# Designing a minibinder for a DUF4269 protein

How does a small helical protein settle against a surface that mixes charged, polar and greasy groups? The target, a DUF4269 domain-containing protein from the Terrabacteria group, offers strands rich in arginine beside a helical patch of tyrosine, isoleucine and leucine. A binder must repay the cost of stripping water from any polar group it covers.

Target sequence: MTAFDDWKDLSYLKNGSPVQREVHALLKDLKLMNALADWDPVLAGTVPLGLQVPGSDLDILCEVHDFGAFRDAVERCFGGAADYRCSSREVNGKPRIVARFTAGKWPVEIFGQPVPVRRQNGYIHMVVEARILGILGEGFRDRVRLLKADGIKTEPAFAQLLALEGDPYISLLQLERLDEPALEALCRKVWPKSGSA

Starting binder, 78 residues: SLEEFDAAMGRELNRLINRIKAIIRRNGFDSSEFEAILYKIAVYGGGGVPDEARRAKSVEFAAQLRELLARLQEAEAA

Predicted starting complex, target first:
């Protein structure tokens, strides 16, 4: 059972690690979530999970149906930011619009699709990864961080450490369907509670 | 350019998909392998994958579709 269910409420960052507190202050100073209020913004990626490495992005997911309106709003708010760019395209028949800029030391990426944020790949990856971290704890988190320090991306790192078959970006999505006992059983197959009764 | 690669790959994947659809439909062939590849292609179109990995995977998807198409063409000719 997940104990954390509202990724839109950023108060967990304020009460978190030094990096999470830094990101909270930055997002507040930029008024970034307020600027995106019409598009259901959610901070996703590695900072919410405490898995960031040097050079990690801030990833914001949005539900966007009108790309023109979104582009105009984001340009109005952030068009003067360092390295600002915004582009849209289709990938495998699925449209997306992506705005990027730099804020302080942080690359920012705002990713929009005409899909509810809770059904976007980035959101589902984050939720599944959070559930796994909750089951396996800090030791597992440290192992993920070691792989990421070697340049392995988050989803491949999780898949490797859990011995998941197939494509990591797909196999992690598929874990969403597992209830908590089933997900824990999968995790404990590779990471048993050795030394505990 | 990366944009040119994505556009060309998109055209190639669509071409292969349409040809495979047509062969399966007119022959009543099993579609489960095709549908599994389409599912993976759809996941990669939905984001959450670094661009470099996504482009590499698109090459793999095209190869899988070409192999499938060849097998279906052989089965149709038999």
């Amino acid at each position: 059972m997940t104990a954390f269910d509202d990724w839109k409420d950023l108060s967990y960052l304020k009460n978190g690690s030094p990096v999470q507190r830094e990101v909270h202050a930055l997002l507040k100073d930029l008024k970034l979530m307020n600027a995106l209020a019409d598009w259901d913004p959610v901070l996703a990626g590695t900072v919410p999970l405490g898995l960031q490495v040097p050079g990690s992005d801030l990833d914001i997911l949005c539900e966007v149906h009108d790309f023109g309106a979104f582009r105009d709003a984001v340009e109005r708010c952030f068009g003067g930011a360092a390295d600002y760019r915004c582009s849209s395209r289709e990938v495998n028949g699925k449209p997306r619009i992506v705005a990027r800029f730099t804020a302080g030391k942080w690359p920012v990426e705002i990713f929009g699709q005409p899909v509810p944020v809770r059904r976007q790949n980035g959101y589902i990856h984050m939720v599944v990864e959070a559930r796994i971290l909750g089951i396996l704890g800090e030791g597992f988190r440290d192992r993920v961080r070691l792989l990421k320090a070697d340049g392995i991306k988050t989803e491949p790192a999780f898949a490797q450490l859990l011995a998941l078959e197939g494509d990591p970006y797909i196999s992690l999505l598929q874990l969403e369907r597992l209830d908590e006992p089933a997900l824990e059983a999968l995790c404990r197959k590779v990471w048993p509670k050795s030394g505990s009764a | 350019s990366l944009e040119e690669f994505d556009a060309a790959m998109g055209r190639e994947l669509n071409r292969l998909i349409n040809r495979i659809k047509a062969i399966i439909r007119r022959n009543g062939f099993d579609s489960s392998e095709f549908e599994a590849i389409l599912y993976k292609i759809a996941v990669y179109g939905g984001g959450g994958v670094p661009d470099e990995a996504r482009r590499a995977k698109s090459v793999e998807f095209a190869a899988q579709l070409r192999e499938l198409l060849a097998r279906l063409q052989e089965a149709e000719a038999a």

The structures and binding effects here are plausible, but they are computed rather than measured. Every mutation is in the binder, and each variant is compared with the working design, the best so far.

## The second helix and the stretch beyond it

Problem: The Gly45 backbone hydrogen-bonds to target Arg96, and binder Lys57 forms a salt bridge with target Asp167. What do Gly45→Asp and Lys57→Glu do together?

Solution: They bring a large predicted loss, with no reliable placement on the target. Lost backbone freedom or charge repulsion could each be responsible.

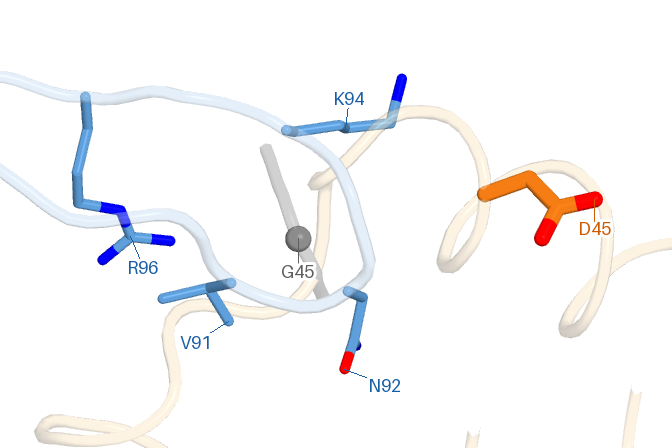
Gly45→Asp, overlaid on the earlier pose near target Lys94 and Arg96, with the old side chain gray, the new one orange and target residues blue. Here and below, any dashes link polar atoms that lie close in one sampled model; the text goes by what most predictions agree on, which may be fewer bonds.

Problem: In the binder's loop, Gly46 grazes target residues including Phe111, and the Gly47 backbone hydrogen-bonds to target Asn121. How do Gly46→Val and Gly47→Arg fare?

Solution: The variant ranks far worse and finds no convincing pose. The loop may need glycine's smallness or flexibility at one or both positions.

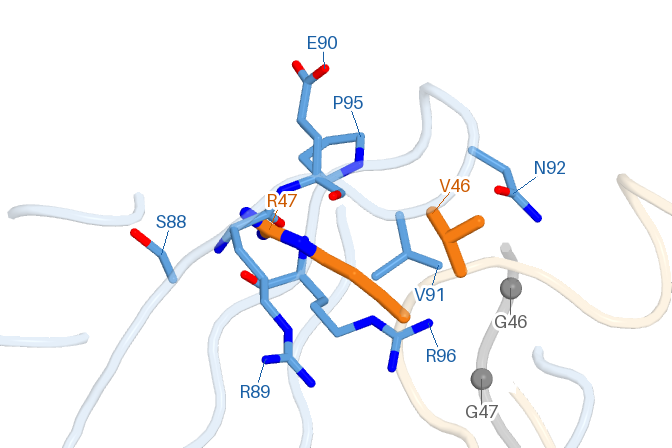
Gly46→Val and Gly47→Arg, overlaid on the earlier pose near target Arg89, Val91 and Arg96.

Problem: Binder Ile41 touches target Asn92 and bonds to it through the backbone. Binder Tyr44 hydrogen-bonds to target Asp167 and rests against target Tyr169 and Ile170. What follows from Ile41→His with Tyr44→Ile?

Solution: A much weaker binder is expected, its placement uncertain. Isoleucine cannot supply tyrosine's side-chain hydrogen bond, though the histidine may also contribute.

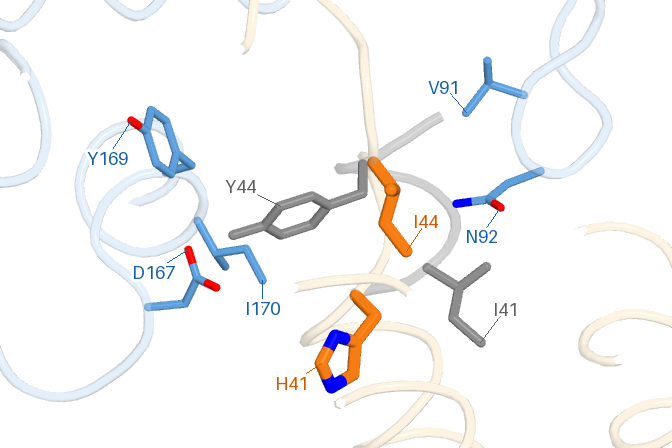
Ile41→His and Tyr44→Ile, overlaid on the earlier pose near target Asn92, Asp167 and Tyr169.

Problem: Binder Asp51 and Lys57 form salt bridges with target Arg89 and Asp167, respectively. What about Asp51→Glu with Lys57→Leu?

Solution: The predicted loss is large, and no dependable pose emerges. Leucine cannot form a salt bridge, and the longer glutamate may misplace its charge, but their effects cannot be separated.

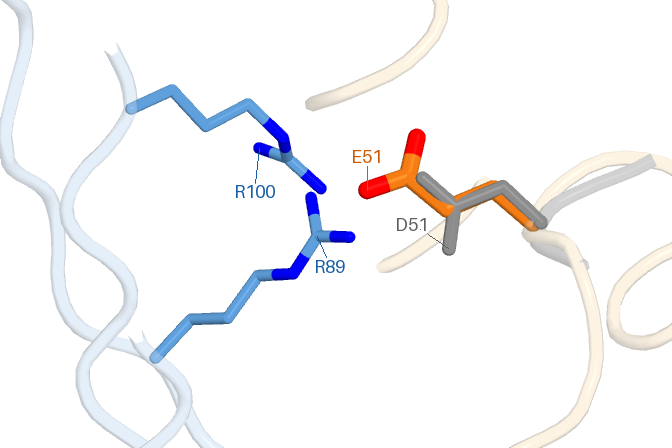
Asp51→Glu, overlaid on the earlier pose near target Arg89 and Arg100.

Problem: Binder Pro50 nestles against target Lys153 and Tyr169. What does Pro50→Trp do?

Solution: It ranks far worse, without a trustworthy pose. Proline probably shapes the loop while fitting a space unsuited to tryptophan's bulk.

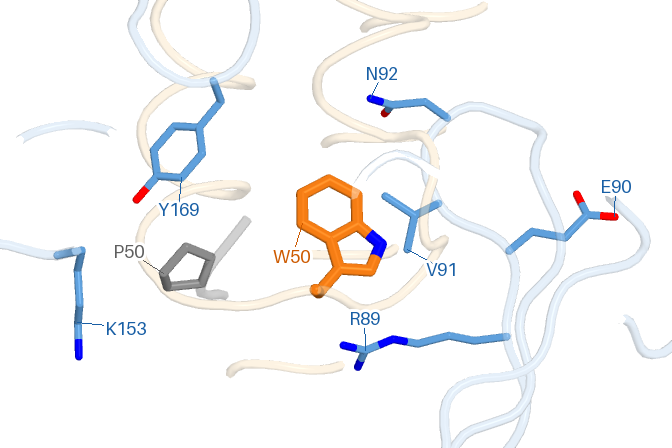
Pro50→Trp, overlaid on the earlier pose with target Lys153 and Tyr169.

## The first helix and the glycine loop

Problem: Arg25, in the binder's first helix, has no lasting contact with the target. What comes of Arg25→Glu?

Solution: The predicted gain is large, and this variant replaces the start as the working design. Glu25 makes no lasting contact either, but the pose shifts. Binder Leu13 meets target Val91, and binder Asn14 hydrogen-bonds to the backbone of target Glu90 and Asn92. Meanwhile, binder Ile41 leaves target Asn92, and binder Val43 loses its backbone bond to target Asn121. A more negative binder may suit this basic site, though no direct contact explains the shift.

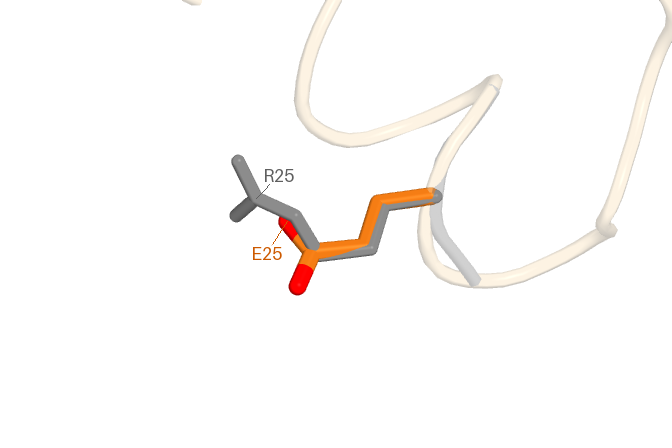
Arg25→Glu, with the old binder overlaid on the new pose.

Problem: One turn away, binder Lys21 hydrogen-bonds to target Asn92. How does Lys21→Glu compare?

Solution: It is expected to be a much weaker binder, with no credible pose. Glutamate cannot donate lysine's hydrogen bond, which may outweigh any benefit of negative charge.

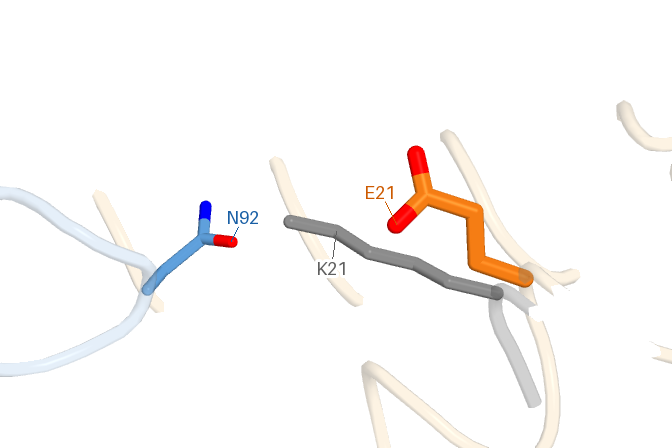
Lys21→Glu beside target Asn92.

Problem: Gly10, in the same binder helix, only brushes target Val91. What is the effect of Gly10→Ala?

Solution: The variant ranks far worse. Alanine finds no stable contact and the pose moves, separating binder Lys21 and Leu38 from target Asn92, and binder Tyr39 from target Ile170. Why a methyl group does this is unclear.

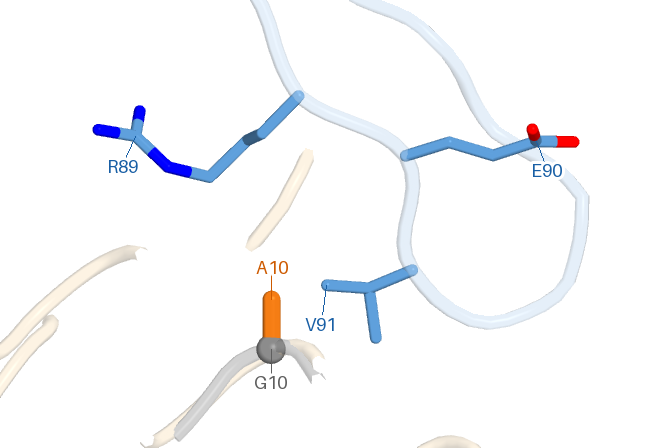
Gly10→Ala near target Arg89, Glu90 and Val91.

Problem: Gly48, in the binder's loop, skims target Glu109 and Glu155. What happens with Gly48→Tyr?

Solution: A large predicted loss follows. The ring lies against target Asn121, Gly122, His125 and Glu155, while binder Leu38 leaves target Asn92. The added contact may not repay straining the loop or covering polar groups.

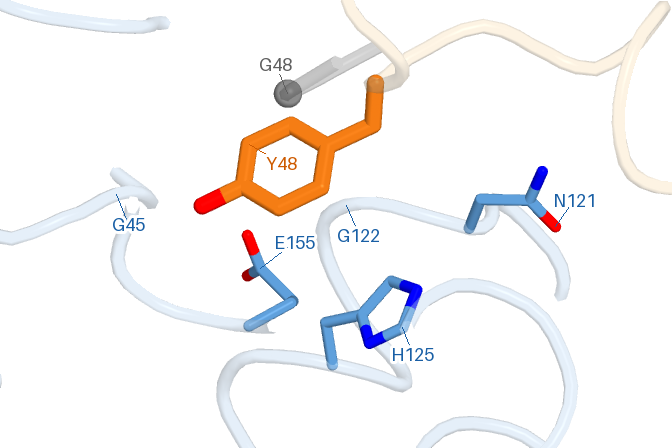
Gly48→Tyr among target Asn121, Gly122, His125 and Glu155.

## Polar contacts along the helices

Problem: In the binder's third helix, Ala53 lightly touches target Tyr169, and Ser58 of the binder has no regular partner. How do Ala53→Asp and Ser58→Glu fare?

Solution: The variant ranks better and becomes the working design. Asp53 hydrogen-bonds to target Tyr169, and the new Glu58 pairs with target Arg89. Binder Glu52 gains a salt bridge to target Lys153 and binder Asp6 a backbone bond to target Arg89, while binder Lys57 loses its bridge to target Asp167. The acids appear to complement nearby donors and positive charges, though neither earns sole credit.

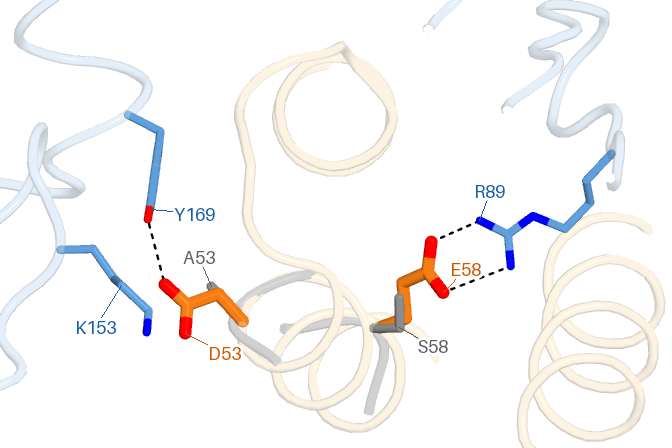
Ala53→Asp and Ser58→Glu with target Arg89, Lys153 and Tyr169.

Problem: Binder Lys21 still hydrogen-bonds to target Asn92. What does Lys21→Arg do?

Solution: Predicted binding is about the same, so lysine stays. Arginine keeps the bond, suggesting that either long, positive donor serves.

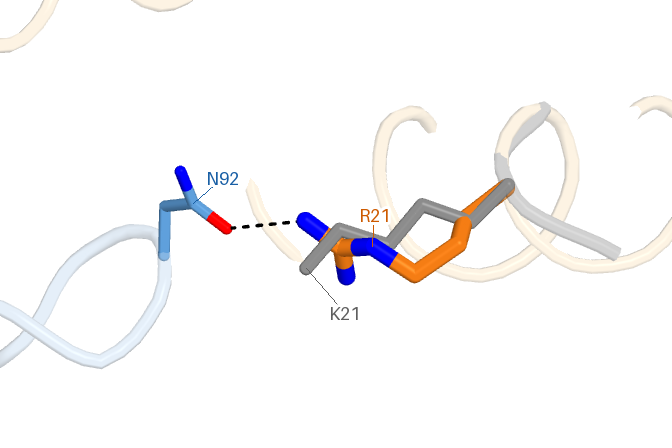
Lys21→Arg beside target Asn92.

Problem: Binder Tyr44 lies against target Asp167 and Tyr169, hydrogen-bonding to the former. What about Tyr44→His?

Solution: The ranking hardly moves, and tyrosine is retained. Histidine makes the same contacts, so a ring able to hydrogen-bond seems sufficient.

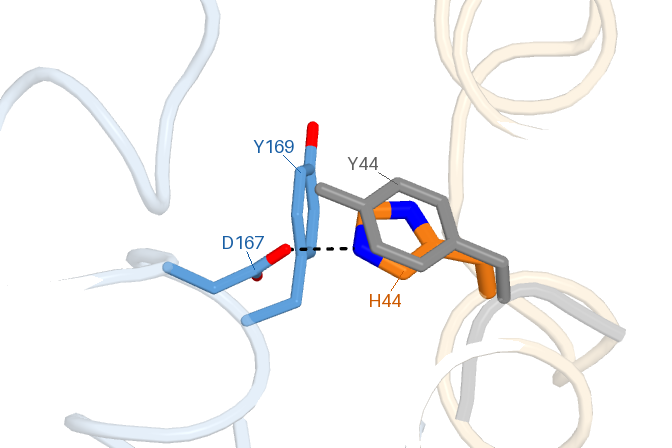
Tyr44→His beside target Asp167 and Tyr169.

Problem: Binder Gly10 sits just within reach of target Arg89 and Val91. How does Gly10→Glu fare?

Solution: It ranks about level and is not adopted. Glutamate leans on target Arg89 and hydrogen-bonds to the backbone of target Glu90. Binder Leu38 and Lys57 regain target Asn92 and Asp167, respectively. Simple crowding therefore seems a poor explanation for the alanine result, although the working design has since changed.

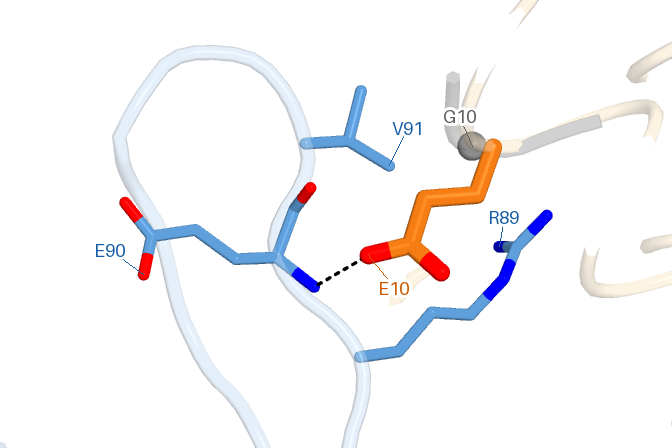
Gly10→Glu near target Arg89, Glu90 and Val91.

Problem: Binder Asp53 hydrogen-bonds to target Tyr169, while binder Lys57 now scarcely reaches target Asp167. What follows from Asp53→Asn with Lys57→Glu?

Solution: Little change is predicted, and the working design stands. Asn53 only grazes target Tyr169, binder Glu57 sits near the like-charged target Asp167, and binder Gly47 loses its backbone bond to target Gly122. These interactions may matter little here, or effects may offset each other.

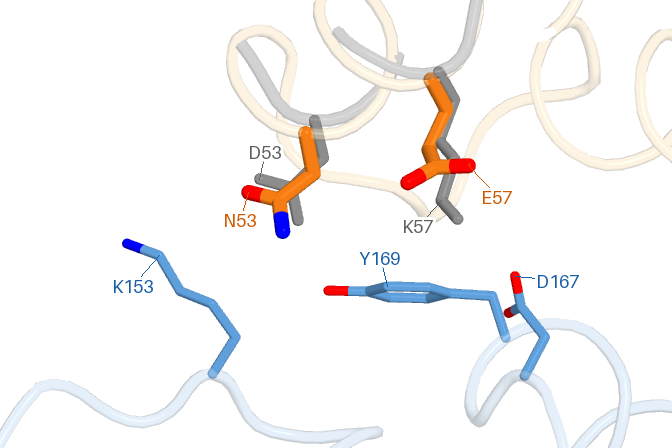
Asp53→Asn and Lys57→Glu with target Lys153, Asp167 and Tyr169.

Problem: Binder Asn14 hydrogen-bonds to the backbone of target Glu90 and Asn92. What does Asn14→Arg bring?

Solution: The variant is expected to be a weaker binder. Arginine bonds to and rests on target Glu90 but drops the bond to target Asn92, although binder Leu38 regains contact there. The compact amide probably spans this backbone better.

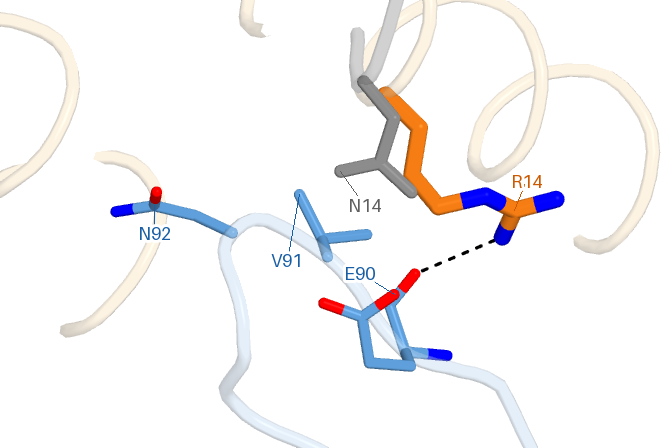
Asn14→Arg beside target Glu90, Val91 and Asn92.

Problem: Binder Asp53 bonds to target Tyr169, and binder Glu58 pairs with target Arg89. What happens with Asp53→Tyr and Glu58→Gln?

Solution: The pair ranks worse. Tyr53 lies against target Tyr169, but binder Gln58 has no steady partner. Binder Pro50 leaves target Tyr169, and binder Asp6 and Gly47 lose their backbone bonds. Lost negative charge, added bulk or both may be the cause.

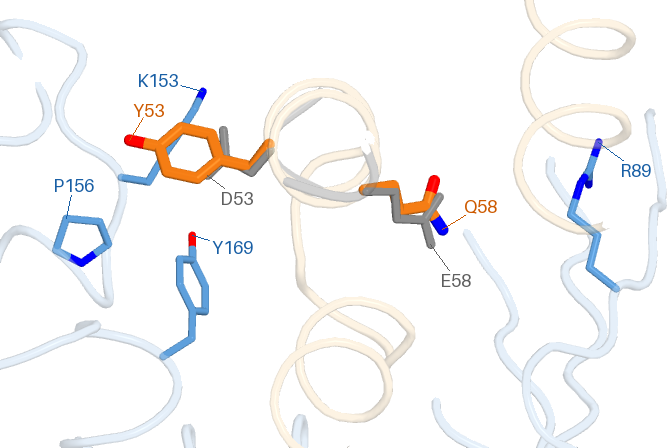
Asp53→Tyr and Glu58→Gln with target Arg89, Lys153 and Tyr169.

Problem: Binder Glu52 forms a salt bridge with target Lys153. What is the effect of Glu52→Val?

Solution: Expected binding stays about level, and glutamate is kept. Valine hardly reaches the lysine, so the bridge seems to add little, perhaps because water competes for both charges.

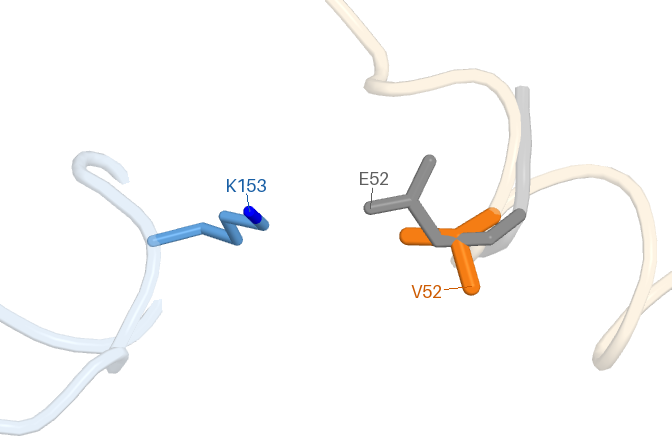
Glu52→Val beside target Lys153.

Problem: Binder Lys21 bonds to target Asn92, and binder Glu58 to target Arg89. How do Lys21→Ile and Glu58→Pro fare?

Solution: The predicted loss is large, and both interactions disappear. Binder Glu3 and Asp6 reach target Ser87, and that aspartate trades its backbone bond to target Arg89 for a salt bridge. However, binder Gly45 loses its bond to target Arg96, and binder Asp51 its bridge to target Arg100. Isoleucine's side chain cannot hydrogen-bond and proline may distort the third helix, so either could be responsible.

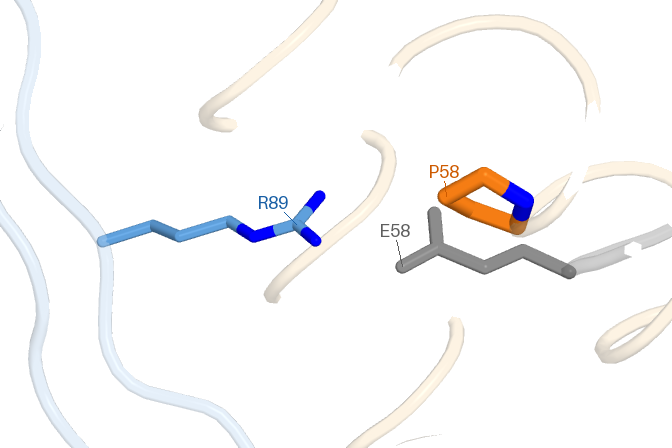
Glu58→Pro beside target Arg89.

## The whole interface

The best design overall carries Arg25→Glu, Ala53→Asp and Ser58→Glu. It ranks far better than the start, and its interface is predicted with confidence.

Final sequence: SLEEFDAAMGRELNRLINRIKAIIERNGFDSSEFEAILYKIAVYGGGGVPDEDRRAKEVEFAAQLRELLARLQEAEAA

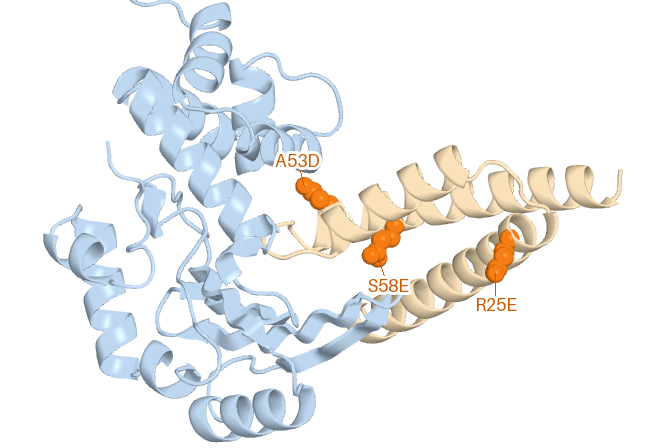
The final complex, with the target pale blue, the binder pale orange and side chains that differ from the start as orange spheres.

The predictions favor a binder that covers target Tyr169, Ile170 and Leu173 with largely nonpolar side chains, here its Tyr39, Val43, Val49 and Pro50. A hydrogen-bonding ring at binder position 44, tyrosine or histidine, meets target Asp167, while binder Gly45 and Gly47 offer backbone bonds to target Arg96 and Gly122. Along target Glu90 to Asn92, the favored first helix presents hydrophobic Leu13 and Ile17, a compact amide at 14, and lysine or arginine at 21.

Acids are favored in selected places: at binder position 25, outside direct contact, and on the third helix, where Asp51 and Glu58 face target Arg100 and Arg89. Binder positions 52, 53 and 57 tolerate some change in the final pose. The predictions argue against bulky residues in the binder's loop, alanine at 10, arginine at 14 and glutamate at 21, and against replacing the acids at 53 and 58 together.